A tyrosine on a helix of the target, a bacterial DUF5329 domain-containing protein, lay against both chains of the starting antibody Fv.

Target sequence: MLMILSFHTSCFAGTTEEIASLLLFVEQSGCTFIRNGKHYDAPEARKHIAKKYNYFKDRIHTAEEFIHYSATKSTMSGQPYRVVCNGEGMTSSDWLLAELDKVRTTILEEDHETPDNNTDD

Starting design: VH: EVQLVESGGGLIQPGGSLRLSCAASGLTISEYHMHWVRQAPGKGLEWVSVLNDDGETNYADSVKGRFTISRNNSKNTLYLQMNSLRAEDTAIYYCARVYSLRDVSWGQGTLVTVSS VL: DIQMTQSPSSVSASVGDRVTITCRASQGVDLLVAWYQQKPGKAPQLLIYANDNLQSGVPPRFSGSGSGTDFTLTITSLQPEDFASYYCQQQDFDGPMTFGGGTKVEIK

Folding the sequences together gives this model.
Amino acid sequence: MLMILSFHTSCFAGTTEEIASLLLFVEQSGCTFIRNGKHYDAPEARKHIAKKYNYFKDRIHTAEEFIHYSATKSTMSGQPYRVVCNGEGMTSSDWLLAELDKVRTTILEEDHETPDNNTDD
Amino acid sequence: EVQLVESGGGLIQPGGSLRLSCAASGLTISEYHMHWVRQAPGKGLEWVSVLNDDGETNYADSVKGRFTISRNNSKNTLYLQMNSLRAEDTAIYYCARVYSLRDVSWGQGTLVTVSS
Amino acid sequence: DIQMTQSPSSVSASVGDRVTITCRASQGVDLLVAWYQQKPGKAPQLLIYANDNLQSGVPPRFSGSGSGTDFTLTITSLQPEDFASYYCQQQDFDGPMTFGGGTKVEIK
Repeated sequence: MLMILSFHTSCFAGTTEEIASLLLFVEQSGCTFIRNGKHYDAPEARKHIAKKYNYFKDRIHTAEEFIHYSATKSTMSGQPYRVVCNGEGMTSSDWLLAELDKVRTTILEEDHETPDNNTDD
Repeated sequence: EVQLVESGGGLIQPGGSLRLSCAASGLTISEYHMHWVRQAPGKGLEWVSVLNDDGETNYADSVKGRFTISRNNSKNTLYLQMNSLRAEDTAIYYCARVYSLRDVSWGQGTLVTVSS
Repeated sequence: DIQMTQSPSSVSASVGDRVTITCRASQGVDLLVAWYQQKPGKAPQLLIYANDNLQSGVPPRFSGSGSGTDFTLTITSLQPEDFASYYCQQQDFDGPMTFGGGTKVEIK
């Protein structure tokens, strides 16, 4: 909406925007997600992660906490959630932390590409 | 306005079967993780089983193979089928709906007595 | 599997007393623990969630604390309505509701 301007009027992406970016990244990844030995597509994984986010919402104050509580491991089995993209697997935690770094770097690059760096911090 | 009402408890002999029901109103049970928790007379709370919103189930070791959790979405009702009942299964059985860390709803419980 | 060890199993106390109940998890990091109150013949009622957050409508004489594997419920000035049983519960999204063994707070 009109508030897409938040990347141009903010020194940082807020936690809500970072979490939204991570959920979208999951949904659009086309990867296979593995939870308790079962395979899920990206929309199914996004839905499950969003439900965990809602469960833990009162404890989640950062995107890192979102990843930790919502997308890191099965509480039942203790097994880390995994993702397989293009035949390469990793933990969902590492995968999402890497994307979070990219989201934060992209925001910094967009700020530096504007003629007037709107954010100094 | 959210209400969970358990029924189906009663007196049964060892080896018998009962089916407990938990009728829900003010929520759609298929959207939530639904639990059975029991409490033997004078004892603490003991988790029995969960049916997650995605259909996954889990059971306490003490009831595995004897109890089955299920739901009927059109009746908005959770069930616990209890087979091969033992004296130690005597308890008040509660159903619970877990929505979030702070939003948990409980029924008032139904008593199951397993006695000769 | 996580086990919750709760102590004491009972405490005898007077109105106005300070009561402390502890709960220890057998393992885990960054655990979240709820505390429930249960009066005879009633369903459990949530007092504290996520270690130290008061549920709506719970009086401020109740407080929770702890992190890691060690957790505490404190009642700072016991009232007549507080004579009840108390349970810690490890909060888990899709797993069991794992309860401690309970603490019965009785009038002295």

All structures and binding effects here were model predictions, and experiments might show otherwise. Numbering runs sequentially along each chain. Antibody residues are marked heavy or light, and unmarked residues are the target's.

That tyrosine, Y55, touched heavy V98, heavy S100, heavy L101 and light F93. Around it, K38, K51 and D58 formed salt bridges with the heavy chain.

The first variant changed L to T at heavy position 101 and D to T at light position 30. The leucine had rested on Y55 and F56, with a backbone hydrogen bond to Y55, while the aspartate grazed H68. Predicted affinity decreased. Heavy T101 kept its Y55 contacts but lost F56, and light T30 settled against H68. Threonine was probably too short to cover both rings, though neither change was tested alone.

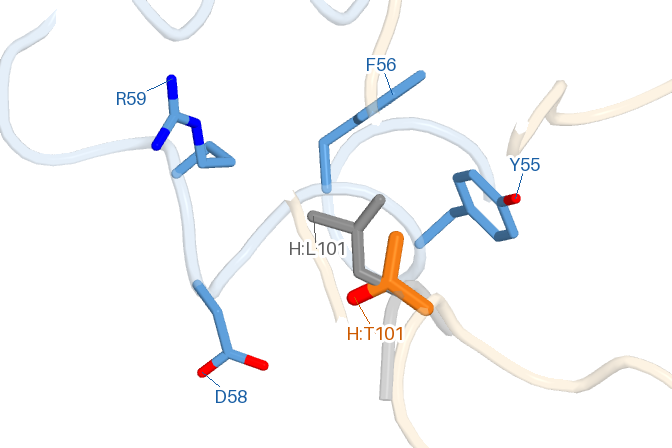
L to T at heavy position 101 (old side chain gray, new orange), with target Y55, F56, D58 and R59 in blue. Dashes in these pictures mark polar contacts in a single prediction; the text goes by what most predictions agree on, which may be fewer bonds.

The starting design next received E to R at heavy position 56 and D to M at light position 94. The glutamate had paired with K38, and the aspartate had brushed T75 and M76. Scoring suggested poorer binding. Neither new residue held a lasting contact. Removing two acids and adding a base may have suited this lysine-rich site badly.

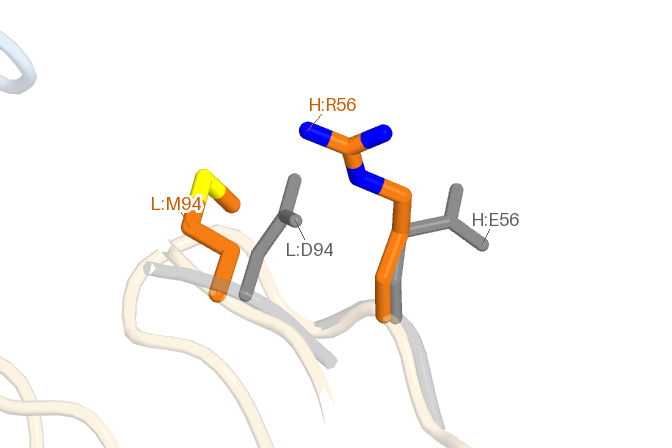
E to R at heavy position 56 and D to M at light position 94, with the old binder overlaid on the new pose.

Another variant paired E to D at heavy position 56, the K38 partner, with F to Y at light position 93, whose ring had met K51, K52, Y55 and F56. The pair helped predicted binding and became the best design so far. Light Y93 kept those neighbors, heavy D56 lost the salt bridge, and light D30 gained packing and a backbone hydrogen bond with Y69. The contacts did not reveal which change mattered.

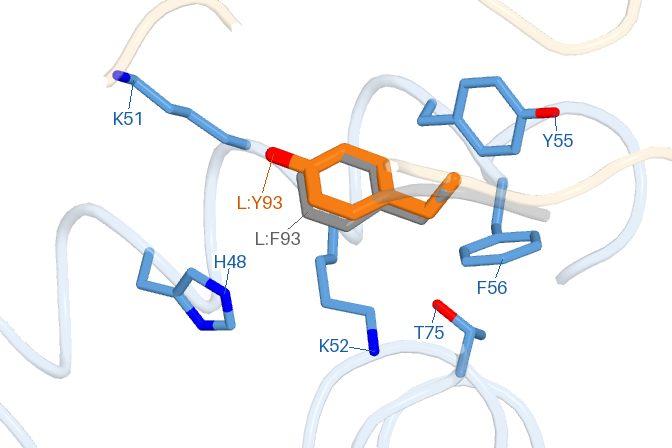
F to Y at light position 93, among target K51, K52, Y55 and F56.

On that background came L to W at heavy position 101, replacing the leucine over Y55 and F56. Modelled affinity fell sharply. Tryptophan still touched both rings, but the backbone bond to Y55 disappeared, as did the packing of heavy Y99 on N54 and heavy R102 on D58. The bulky indole probably displaced the surrounding loop.

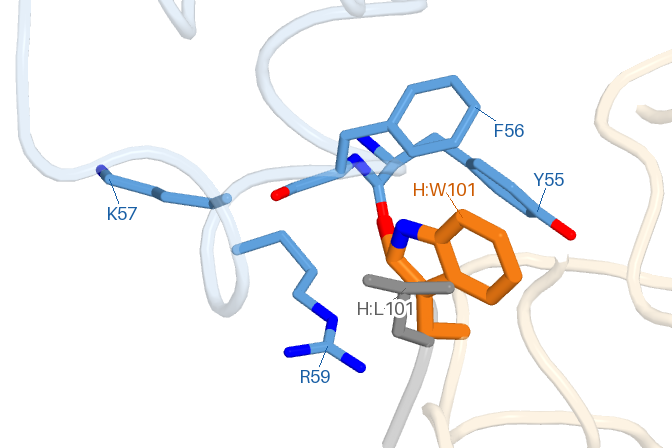
L to W at heavy position 101, beside target Y55, F56, K57 and R59.

The next variant combined Y to H at heavy position 99, R to I at heavy 102, Y to R at light 49 and D to I at light 94. Heavy Y99 had contacted N54, heavy R102 and light Y49 had engaged D58, and light D94 had skimmed T75 and M76. Scoring suggested much poorer binding. Light R49 took over the D58 salt bridge from heavy R102, and heavy H99 hydrogen-bonded to N54 without packing there. Light D30 and light L32 both left Y69, so the light chain may have shifted unfavorably.

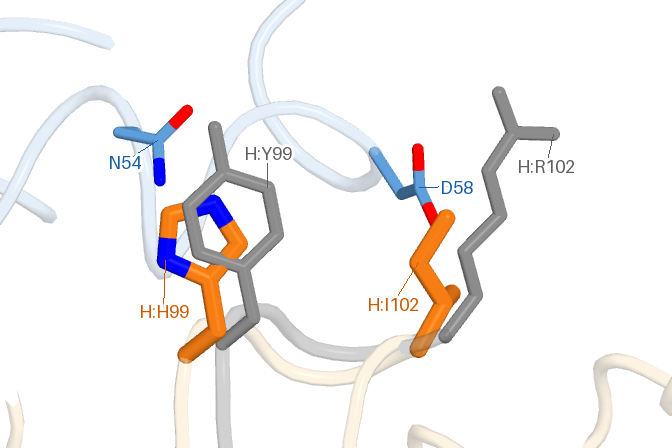
Y to H at heavy position 99 and R to I at heavy position 102, with target N54 and D58.

N to Y at heavy position 58 came with D to E at light position 92. The asparagine had scarcely reached M76, and the aspartate had leaned on T75. Predicted binding hardly changed, and neither was kept. Heavy Y58 packed against M76 and light E92 added a backbone hydrogen bond to Y55, apparently for little net benefit.

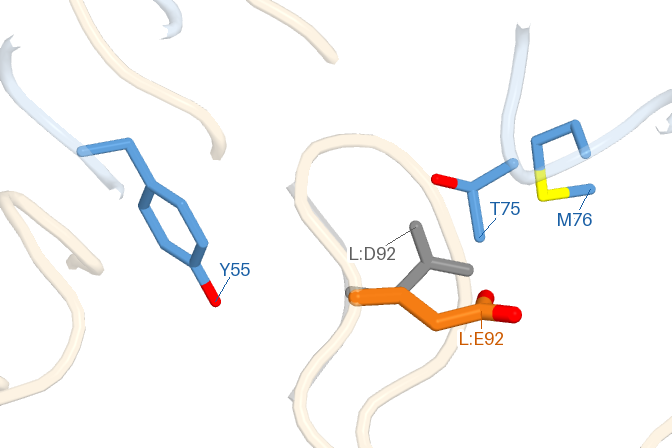
D to E at light position 92, near target Y55, T75 and M76.

Then N to L at light position 53, which had lacked a stable partner, joined Y to F at light position 93, in the cluster around Y55. Computed affinity was roughly maintained, and the variant was set aside. Light L53 reached D58, while light F93 kept the cluster and added H48. Either aromatic ring seemed acceptable, unless the two changes offset each other.

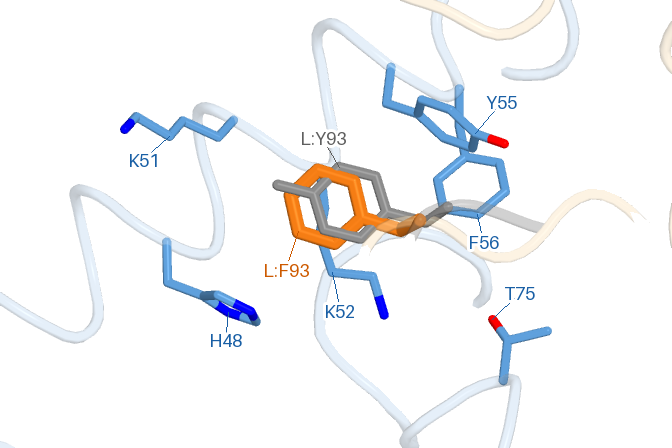
Y to F at light position 93, with target H48, K51, K52, Y55 and F56.

A further variant made D to E at heavy position 54, L to M at heavy 101, A to I at light 50 and N to R at light 53. The leucine had covered Y55 and F56, the alanine had touched R59, and the other two had no regular partner. Scoring suggested better binding, making this the best design so far.

Heavy E54 formed a salt bridge with R35, a backbone hydrogen bond to K38 and packing against Y40. Heavy M101 covered both rings, though without the backbone bond. Light I50 spanned D58 and R59, and light R53 hydrogen-bonded to the D58 backbone. Longer side chains plausibly extended the interface on both flanks, but no single change could be credited.

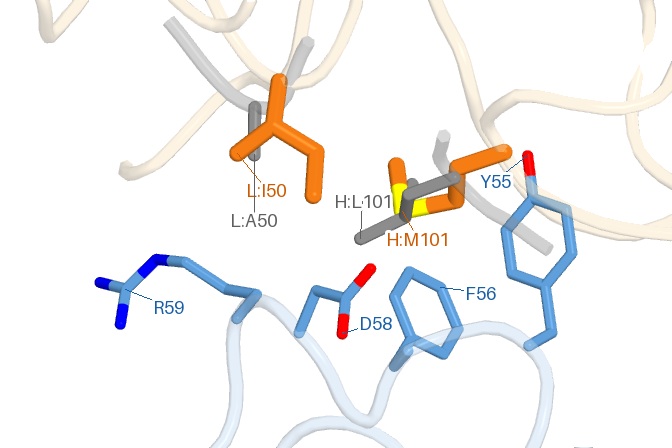
L to M at heavy position 101 and A to I at light position 50, against target Y55, F56, D58 and R59.

That design then took V to L at heavy position 50, Y to E at heavy 99, D to E at light 30 and L to V at light 32. Heavy V50 had rested on M76, and light L32 on F56 and R59. The tyrosine had only brushed Y55, and the aspartate H68 and Y69. The set made little difference to predicted binding and was dropped. Heavy E99 and light E30 hydrogen-bonded to N54 and H68 respectively, but heavy L50 left M76 and light V32 left F56. Gains and losses may have cancelled.

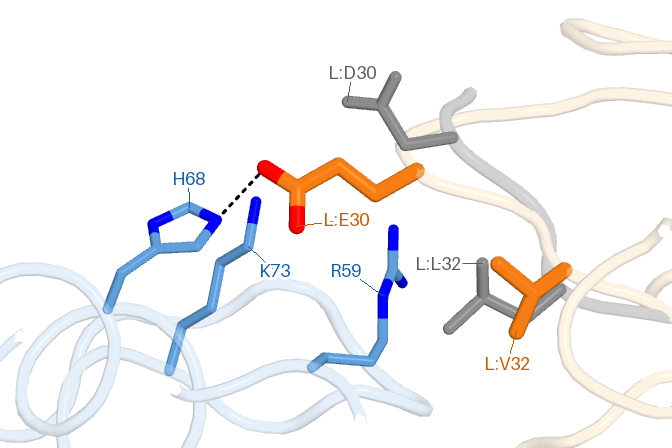
D to E at light position 30 and L to V at light position 32, near target R59, H68 and K73, with the old binder overlaid on the new pose.

Next came D to R at heavy position 53, E to Q at heavy 54, M to G at heavy 101 and R to L at light 53. The acids had paired with K51 and R35, the methionine had covered Y55 and F56, and the arginine had bonded to D58. Predicted affinity dropped steeply. No reliable pose emerged, so the contacts could not be read. Giving up complementary charges and central packing together was a plausible cause.

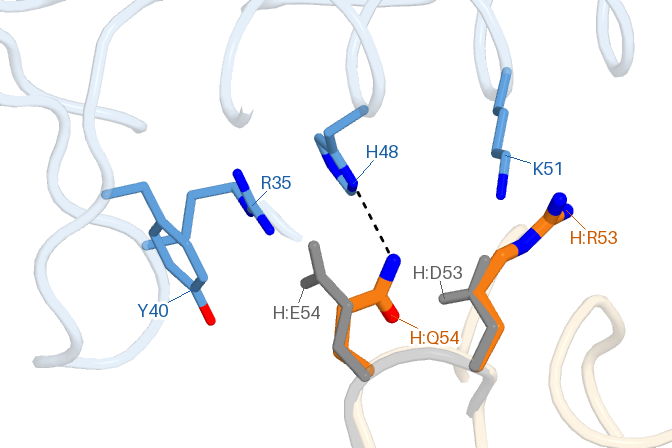
D to R at heavy position 53 and E to Q at heavy position 54, with target R35, Y40, H48 and K51.

Three reversions, D to E at heavy position 56, M to L at heavy 101 and R to N at light 53, accompanied G to S at light 95. By then heavy D56 engaged N36, K38 and M76. The methionine lay on Y55 and F56, the arginine held the D58 backbone, and the glycine grazed T75. Scoring suggested poorer binding. Heavy L101 regained the Y55 backbone bond and light S95 bonded to T75, but heavy E56 and light N53 found no stable partners, and heavy E54 left K38 and Y40. Those losses probably outweighed the new bonds.

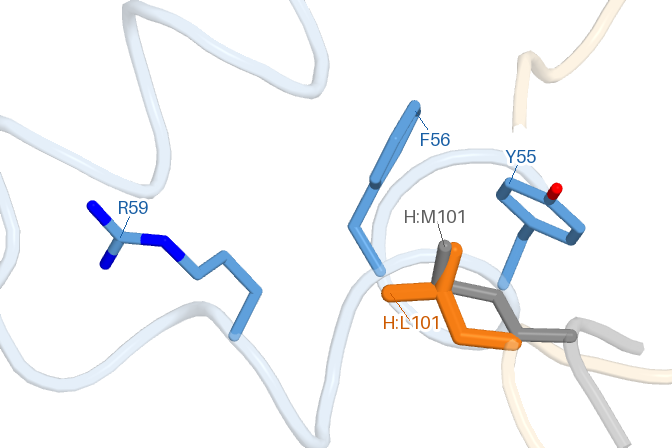
M to L at heavy position 101, beside target Y55, F56 and R59.

Another variant changed V to T at heavy position 50, N to H at heavy 52, D to G at light 92 and Y to L at light 93. Both heavy residues had touched M76 and both light residues T75, with the tyrosine also meeting K52, Y55 and F56. The combination hurt predicted binding badly. The new residues lost M76 and T75, and light L93 no longer reached F56. Thinner packing was the likely cause, although the missing ring's share was not isolated.

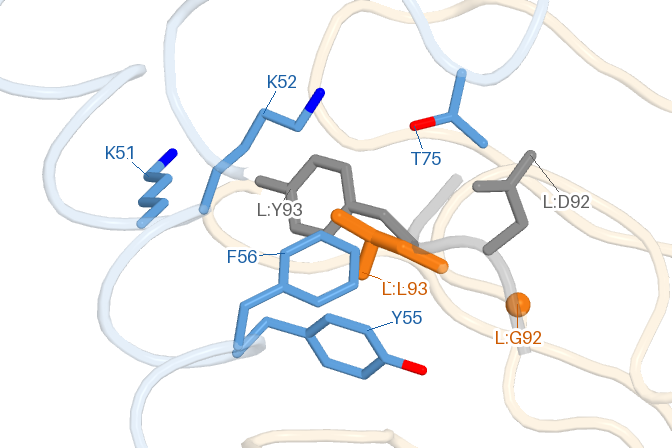
Y to L at light position 93 and D to G at light position 92, with target K52, Y55, F56 and T75.

E to D at heavy position 31 was tried with R to K at light position 53. The old residues had hydrogen-bonded to K51 and D58 respectively. Modelled affinity stayed about level, and neither change was adopted. Heavy D31 kept its backbone bond, while light K53 only skimmed D58, suggesting that the arginine's bond was dispensable.

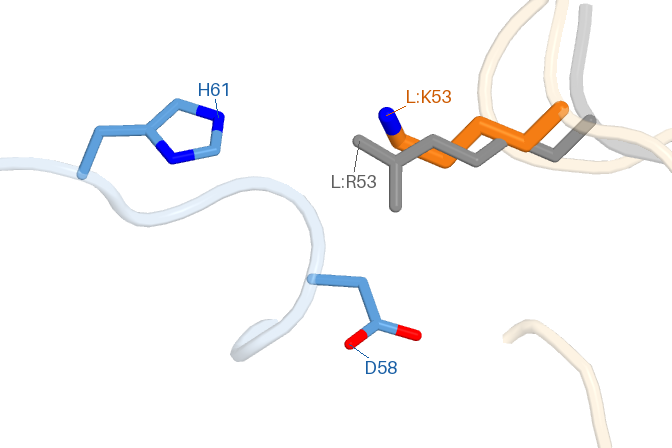
R to K at light position 53, near target D58 and H61.

H to P at heavy position 33 replaced a residue with no persistent target contact. Scoring suggested better binding, and the change was kept. Proline had no persistent contact either, but heavy E54 gained packing on H48, and heavy Y99 recovered its packing and backbone hydrogen bond with N54. Because proline restricts the backbone, it may have helped position the neighboring loops.

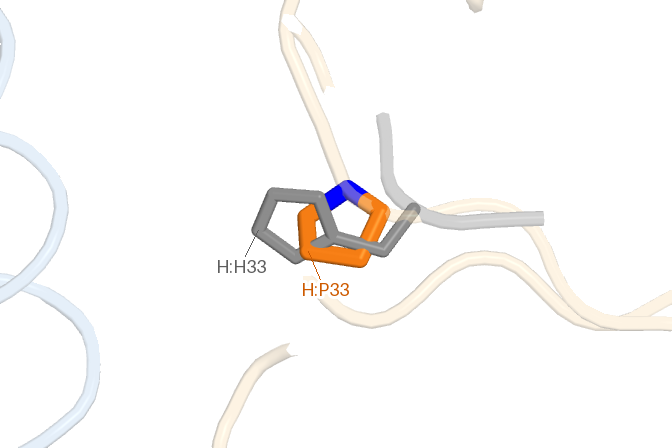
H to P at heavy position 33, in close-up.

This variant was the best overall, with a confidently modelled interface and far better predicted binding than the start. It carried P33, E54, D56 and M101 on the heavy chain, and I50, R53 and Y93 on the light.

Final design: VH: EVQLVESGGGLIQPGGSLRLSCAASGLTISEYPMHWVRQAPGKGLEWVSVLNDEGDTNYADSVKGRFTISRNNSKNTLYLQMNSLRAEDTAIYYCARVYSMRDVSWGQGTLVTVSS VL: DIQMTQSPSSVSASVGDRVTITCRASQGVDLLVAWYQQKPGKAPQLLIYINDRLQSGVPPRFSGSGSGTDFTLTITSLQPEDFASYYCQQQDYDGPMTFGGGTKVEIK

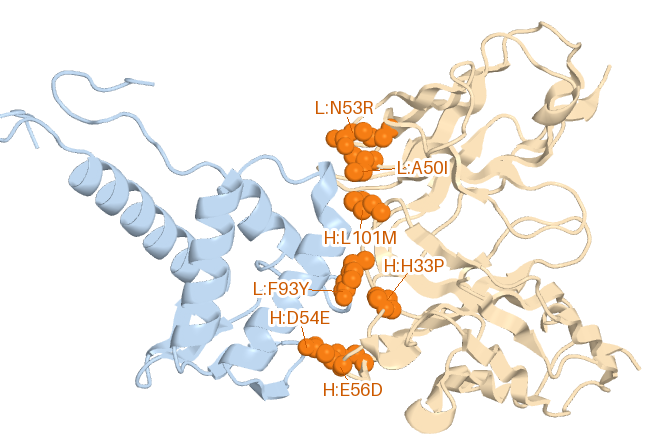
The whole final complex, with the target pale blue, the binder pale orange and side chains that differ from the start as orange spheres.

The predictions favored covering Y55 and F56 from both chains, with methionine or leucine at heavy 101 and an aromatic ring at light 93, supported by leucine at light 32. They favored acids facing the basic patch: heavy E54 at R35, heavy D56 at K38, and heavy E31 and heavy D53 at K51. In the best model, heavy R102, light Y49 and light I50 surrounded D58, heavy V50, heavy N52, light D92 and light D94 covered the T75 and M76 loop, and heavy P33 appeared to help indirectly.

The clearest thing to avoid was tryptophan at heavy 101. With less certainty, because the changes came in groups, the predictions also disfavored small residues there, leucine at light 93, and arginine in place of the acids facing K38 and K51.